How does a small helical protein cover a surface that mixes greasy side chains with charged ones? Burying the nonpolar groups is usually rewarding, but a charge buried beside them loses its water and needs a partner. We meet this problem on an antitoxin Xre-like helix-turn-helix domain-containing protein from Bacteroidota.

The target sequence is: MFILIGSKLKKFISNFEKIRIFRNSISFVMKTVAQPGSNLKSKFNHIDMDSNFSIVLSARKGLHTKVFYDFAEAIKMPERRLAAIMNVSARTISNYKEAQKTLEPLYGEHLLKLISLFEKGEELFGTIDEFNYWLQKPFWNSTEKPSDWLTTGGGVDFLSEELNKMAEGYPG

Our starting binder, a 65-residue minibinder with two helices, is: MTREERREAFERQFAPSMAELQEILAEVRALPSDEGNRRRAYRLESVIDSLQRQLRRIYRALLAQ

The predicted pose of the binder on its target:
């Protein structure tokens, strides 16, 4: 019994390592056939969001409203949908743009968490289109799907941890 | 390179891995249906499905050249 359980765990770990190696090979080929400079990390590399601490500090400084529009475009999301995810009206965002204001820290923090999540999703799934596909895939035995969790900071943190588990091959 | 040469290069590079992916996916689907295994299967399926989709896109792109 105990030995058989250990063998199943070792097999799961071996399968994840093979998948990770194969994913890296596919990612290399995709970068070769795709146009350079299309990934999210390069578009937002001037903003420090490597940790929750950095995200909080960047949001407190006042995130330029242009970041909202640049992100929506990069992930092919309608501005109204991104605004709804952030619990802000499209009119409020438009007013911020017209007045050349920075985002309130709460909105800025949420937006930076979303950008960080999508960067991780692009890295894991290869493209934004593949990550967007996963966002619509129902969870295990659930009618909920990942995109339902984007509307809160805690929900984005949950998704980020799910992506970490997928990337690292963690069985739990 | 000719279309045939591109097809052969693609098959040499990725076909064995595609066959292994199908075997892994079959093993994932055979797991006992408890909550922990459903979560593990979901994560593996998500990654494997995405890799298969990306391979199909690469293949179509290579054949279109």
């Amino acid at each position: 019994m105990f030995i058989l359980i250990g063998s199943k765990l070792k097999k799961f770990i071996s399968n994840f390592e093979k998948i990770r190696i194969f994913r890296n090979s596919i990612s290399f080929v995709m970068k070769t056939v795709a146009q350079p400079g299309s990934n999210l990390k390069s578009k937002f590399n001037h903003i420090d969001m490597d940790s929750n601490f950095s995200i909080v500090l960047s949001a407190r400084k006042g995130l330029h409203t242009k970041v909202f529009y640049d992100f929506a475009e990069a992930i092919k999301m309608p501005e109204r949908r991104l605004a709804a995810i952030m619990n802000v009206s499209a009119r409020t965002i438009s007013n911020y743009k017209e007045a050349q204001k920075t985002l309130e820290p709460l909105y800025g923090e949420h937006l930076l968490k979303l950008i960080s999540l999508f960067e991780k999703g692009e890295e894991l799934f290869g493209t934004i289109d593949e990550f967007n596909y996963w966002l619509q895939k129902p969870f295990w035995n659930s009618t909920e799907k990942p995109s339902d969790w984007l509307t809160t900071g805690g929900g984005v943190d949950f998704l980020s941890e799910e992506l970490n588990k997928m990337a690292e091959g963690y069985p739990g | 390179m000719t279309r045939e040469e591109r097809r052969e290069a693609f098959e040499r590079q990725f076909a064995p891995s595609m066959a292994e992916l199908q075997e892994i996916l079959a093993e994932v689907r055979a797991l006992p249906s408890d909550e922990g295994n459903r979560r593990r299967a979901y994560r593996l399926e998500s990654v494997i499905d995405s890799l298969q989709r990306q391979l199909r896109r690469i293949y179509r792109a290579l054949l279109a050249q």

Every structure here is a prediction, and every statement about binding is inferred from those predictions, with nothing measured. Each round modifies the best design so far, which we call the reference, and is compared with it. Substitutions always belong to the binder.

We begin with I24->L, which leaves predicted affinity essentially unchanged. Isoleucine in helix 1 rests against target N15, and leucine keeps that contact while also reaching target F12. The two isomers appear to serve equally well, and the starting design remains the reference.

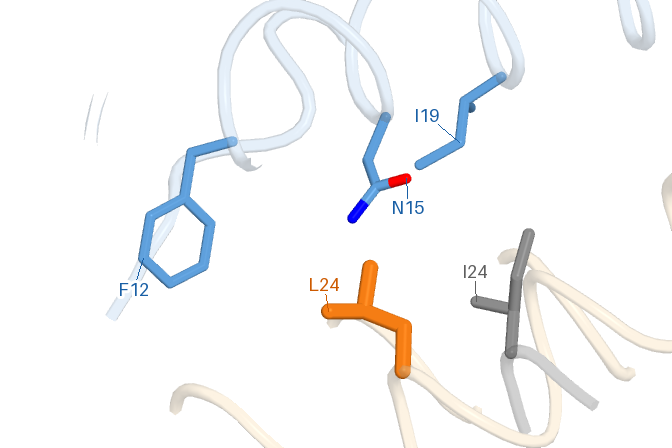
I24->L near target F12, N15 and I19, with the old side chain in gray, the new one in orange and target residues in blue. The close-ups each come from a single predicted structure, whose polar contacts are dashed; a bond that most other predictions lack is treated as absent in the text.

In round two, D49->E increases predicted affinity. The aspartate in helix 2 only grazes target Y133, whereas glutamate forms a salt bridge with target K137. An extra methylene probably brings the same charge within reach of a partner. We carry E49 forward.

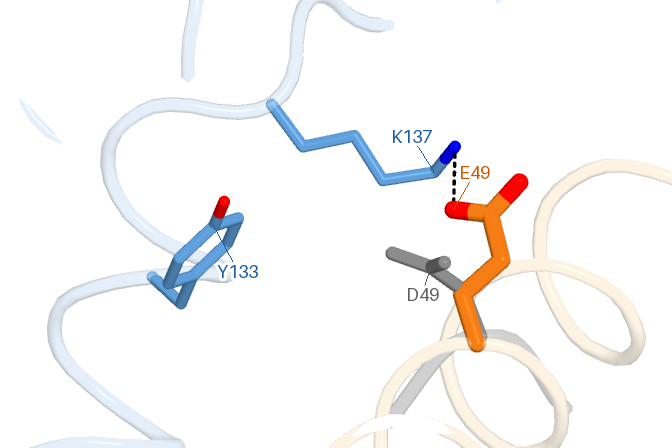
D49->E with target Y133 and K137.

Next door, S50->E is computed to be strongly unfavorable. Serine fits against target F125 and hydrogen-bonds to target E130, but the variant yields no reliable bound arrangement. A larger, negative side chain would plausibly crowd this spot and repel E130.

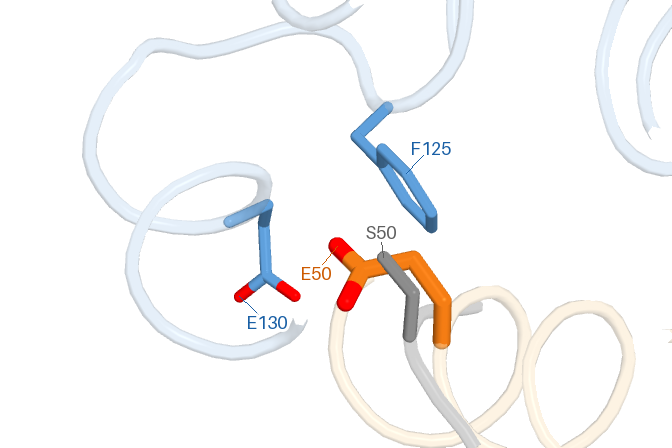
S50->E laid onto the earlier pose, with target F125 and E130.

Round four combines S17->L + R40->W + S46->W + S50->F and scores far below the reference. L17 still touches target F22. W40 keeps target P171 but loses the backbone hydrogen bond to it and the contact with target F12. W46 extends from target K137 to W134 and M166, while F50 lies against target F125 and E130 without serine's hydrogen bond. The binder shifts, perhaps to accommodate the bulk, though we cannot blame any one substitution.

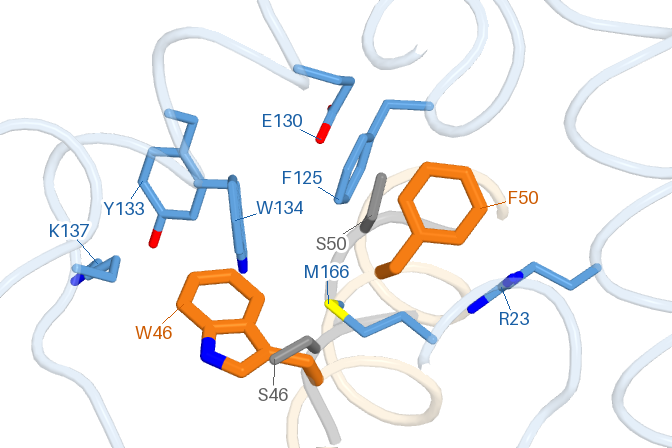
S46->W + S50->F among target residues including F125, E130, W134, K137 and M166.

L51->Y scores about level with the reference. Leucine in helix 2 contacts target R23 and I26. Tyrosine retains both, adds target F22 and hydrogen-bonds to the backbone of target L124. These additions bring no clear gain, for reasons the contacts do not reveal, so leucine stays.

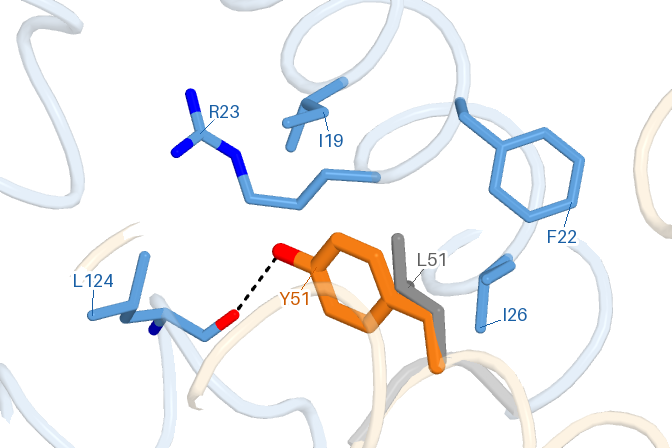
L51->Y with target I19, F22, R23, I26 and L124.

With Y42->L, predicted affinity decreases sharply. This helix 2 tyrosine hydrogen-bonds to target W134 and nestles against target K137, F139 and W140. With leucine, the complex cannot be modelled with confidence, suggesting that a greasy side chain alone cannot replace the ring and hydroxyl.

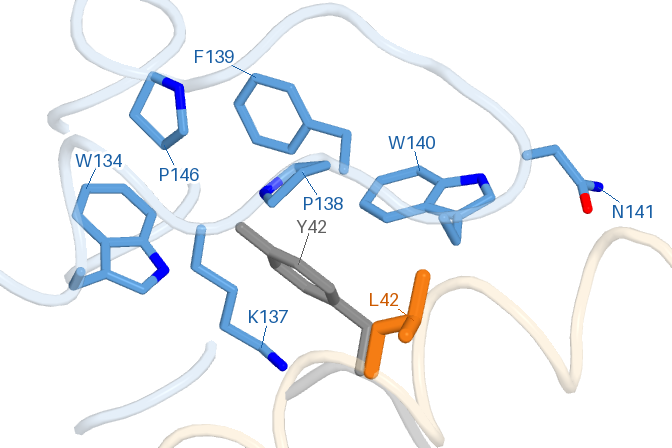
Y42->L laid onto the earlier pose, with target W134, K137, F139 and W140.

Round seven, L51->H, is computed to be roughly neutral. Histidine keeps leucine's contact with target R23 and gives up target I26. The position seems to tolerate a more polar ring, and the reference stands.

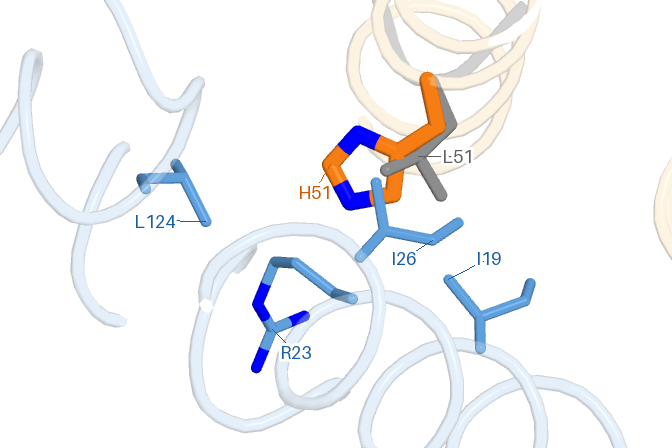
L51->H with target I19, R23, I26 and L124.

V47->A is markedly inferior by the score. Valine in helix 2 sits against target M166, while alanine loses that contact and merely brushes target I19 and R23. Removing two methyl groups probably leaves a gap in a nonpolar part of the interface.

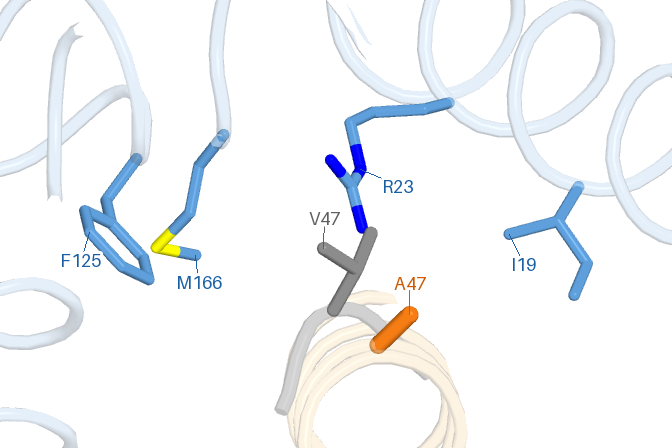
V47->A with target I19, R23, F125 and M166.

For R40->N, predicted affinity holds steady. Arginine, early in helix 2, touches target F12 and P171 and hydrogen-bonds to the P171 backbone. Asparagine touches both and bonds to the backbone of target G172 instead. The positive charge looks dispensable, but the reference is unchanged.

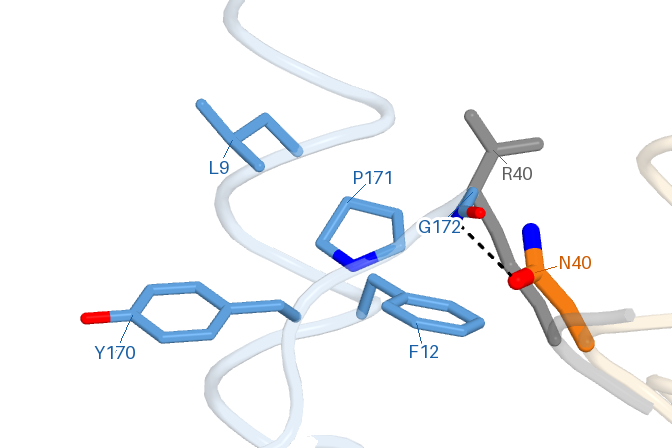
R40->N with target F12, P171 and G172.

Round ten tries Y42->V, and predicted affinity decreases steeply. No trustworthy pose emerges. Like leucine, valine lacks both a hydroxyl for target W134 and a broad face for target F139 and W140, which likely explains their shared outcome.

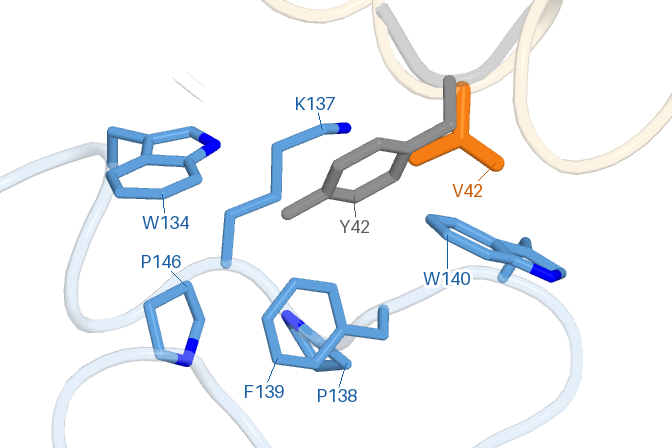
Y42->V laid onto the earlier pose, with target W134, K137, F139 and W140.

R40->S is comparable to the reference by the score. Serine keeps target P171, loses the backbone hydrogen bond and trades target F12 for F2. The binder also moves, with its S17 and L21 leaving target F22 for F12. A similar outcome can thus hide a different pose, and we keep the reference.

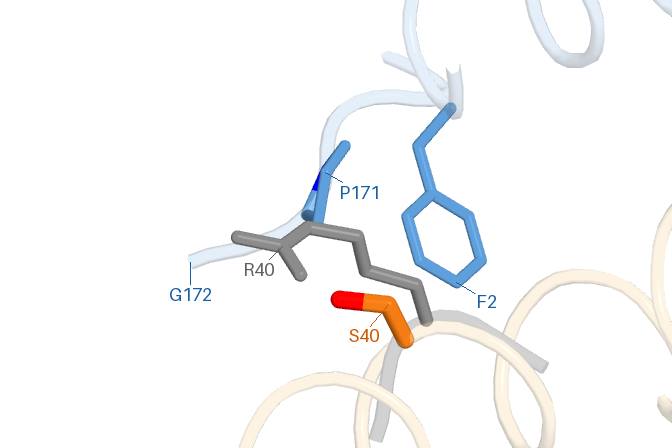
R40->S with the old binder laid onto the new pose, beside target F2, P171 and G172.

In round twelve, Q13->K + I24->L + R39->K + R40->Q scores above the reference. Q13 has no consistent partner, but K13 hydrogen-bonds to the backbone of target S25. L24 keeps target N15 and releases I19, K39 preserves the contact with target W140, and Q40 retains target F12 and P171 without the backbone bond. The new bond from K13 may help, but the gain belongs to the group, and all four are carried forward.

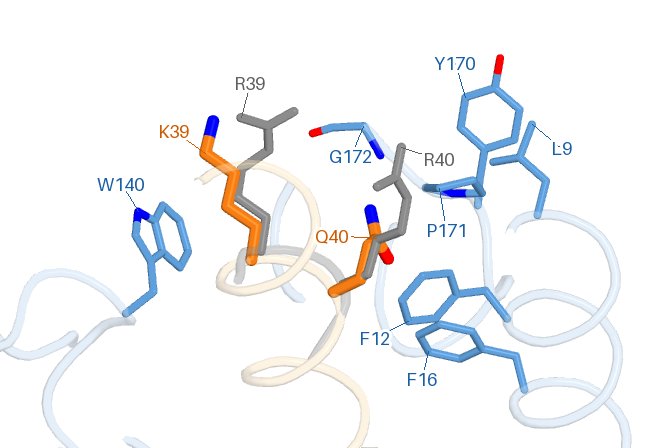
R40->Q + R39->K with target F12, F16, W140 and P171.

R53->E is computed to be highly unfavorable. The helix 2 arginine lies along target Y133 and forms a salt bridge with target E130. Reversing its charge leaves no dependable model of the complex, presumably because attraction to E130 becomes repulsion.

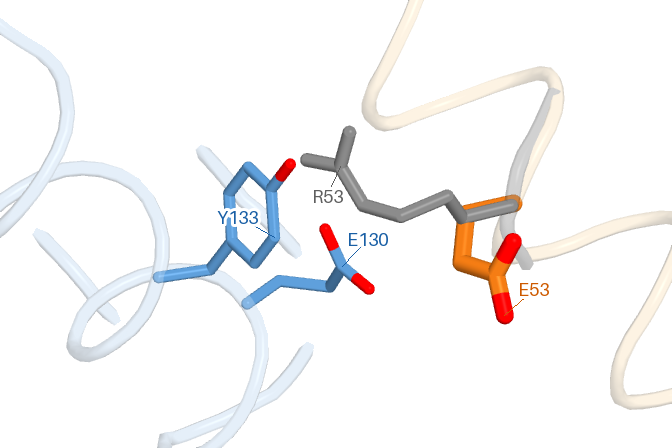
R53->E laid onto the earlier pose, with target E130 and Y133.

L51->K makes little difference to predicted affinity. In the current reference, leucine contacts target F22 and M30, whereas lysine only skims target R23 and L124. Together with tyrosine and histidine, this suggests that little depends on the exact packing here. Leucine remains.

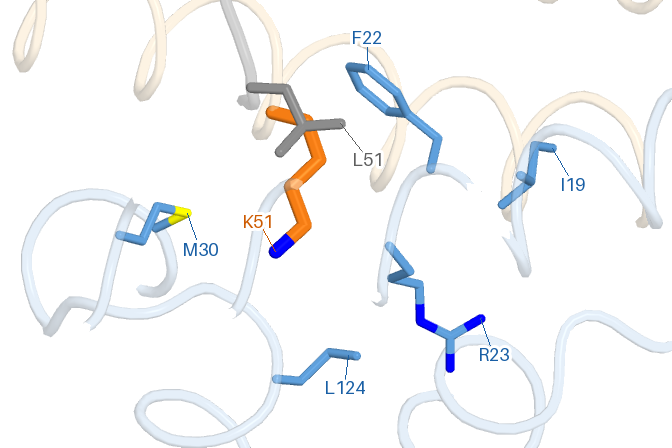
L51->K with target F22, R23, M30 and L124.

Round fifteen, E27->R + V28->T + S46->G + L51->F, scores well below the reference, by a wide margin. Position 27 exchanges a salt bridge with target K11 for a like charge near target K18. T28 loses valine's faint contact with target N15, and G46 has less hold on target K137 than serine. F51 spreads over target I19, F22, R23 and I26, but the pose moves and binder Y42 loses its hydrogen bonds. Charge repulsion and glycine's poor helix propensity are both plausible causes, and neither is isolated.

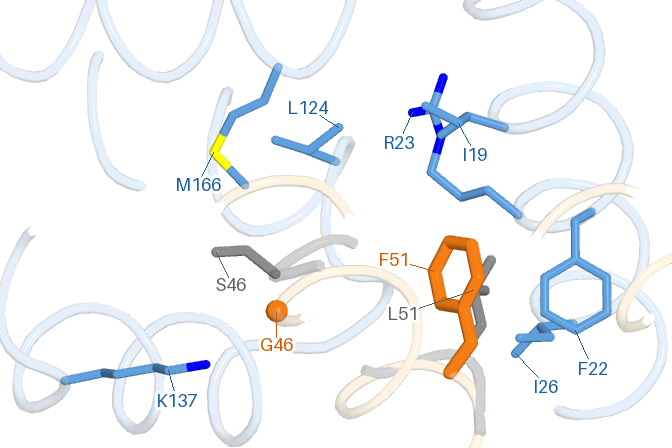
L51->F + S46->G with target I19, F22, R23, I26 and K137.

E27->F + L31->Y + Y42->N + L44->V greatly decreases predicted affinity. F27 replaces the salt bridge to target K11 with packing against target K8 and F12, while Y31, in the loop, loses leucine's contact with F12. N42 keeps only target W140 from tyrosine's network. V44 retains target F16 and reaches G169 but gives up F12 and N15. The result fits the earlier sensitivity of position 42, although the others may contribute.

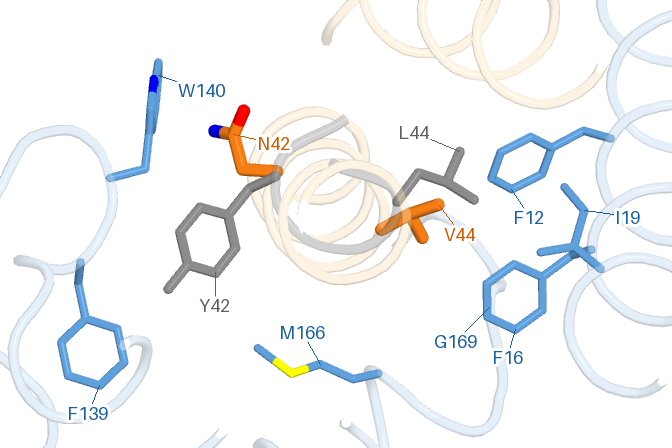
Y42->N + L44->V with target F12, F16, F139, W140 and G169.

K13->Q + K39->E + Q40->E + Y42->W is far inferior by the score. Q13 drops the bond to target S25, E39 still touches target W140, and E40 leaves target F12 and P171 for F2 as the binder shifts. W42 covers the same target loop as tyrosine, but replaces the hydrogen bonds to target W134 and the K137 backbone with one to the P138 backbone. With two new acids present, we cannot judge tryptophan alone.

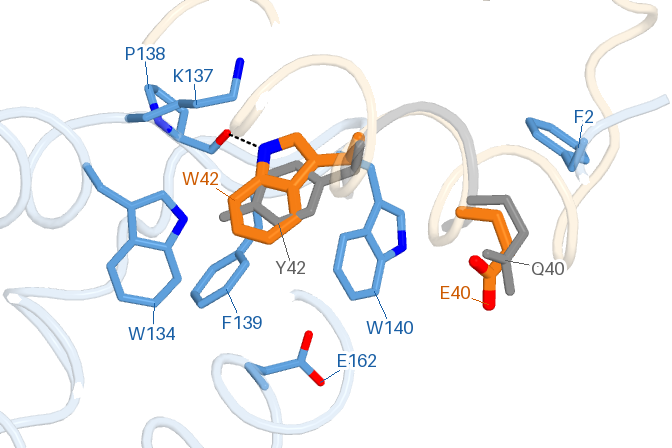
Y42->W + Q40->E with the old binder laid onto the new pose, beside target F2, W134, K137, P138 and W140.

In round eighteen, V47->L increases predicted affinity. Where valine contacts only target M166, leucine also reaches target F16, I19, L124 and F125. Recalling alanine, we can infer a hydrophobic pocket that valine fills only partly. L47 is carried forward.

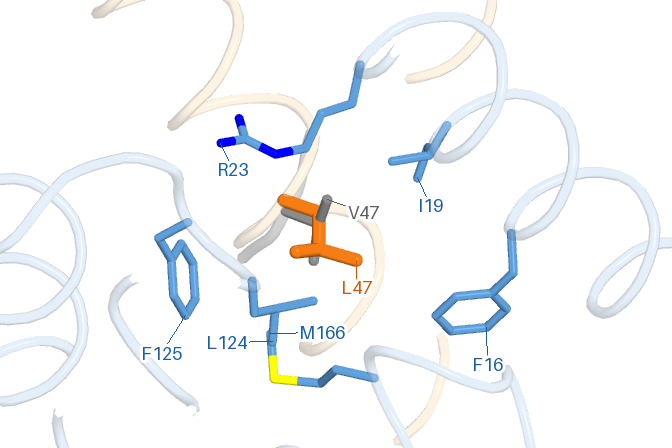
V47->L with target F16, I19, L124, F125 and M166.

That variant is the best overall. It carries Q13->K + I24->L + R39->K + R40->Q + V47->L + D49->E, scores far above the starting design and has a confidently predicted interface.

Its sequence is: MTREERREAFERKFAPSMAELQELLAEVRALPSDEGNRKQAYRLESLIESLQRQLRRIYRALLAQ

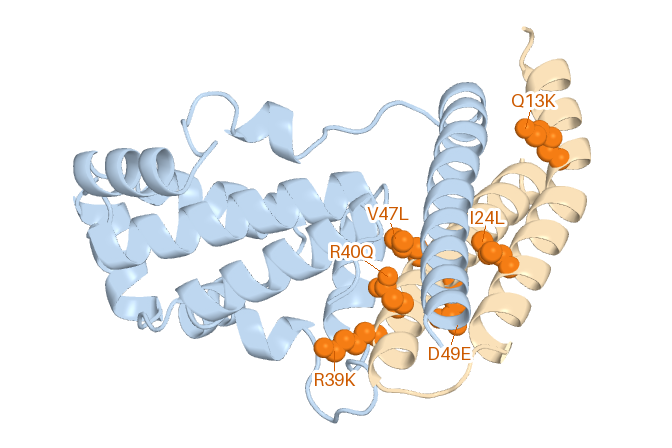
The final complex, with the target in pale blue, the binder in pale orange and side chains that differ from the start as orange spheres.

So what does this target want? The predictions favor an interface carried by helix 2. They favor tyrosine at binder position 42, hydrogen-bonded to target W134 and set against the target loop from K137 to W140, and leucine at 47, filling the pocket between target F16, I19, L124, F125 and M166. They also favor matched polar partners: glutamate at 49 for target K137, and a small serine at 50 and arginine at 53 for target E130. Binder positions 24, 40 and 51 accept the single substitutions tried there, and extra contacts at 24 or 51 bring no clear benefit. The changes to avoid, by these predictions, are an aliphatic replacement for Y42, a smaller side chain at 47, and a negative charge at 50 or 53, facing target E130.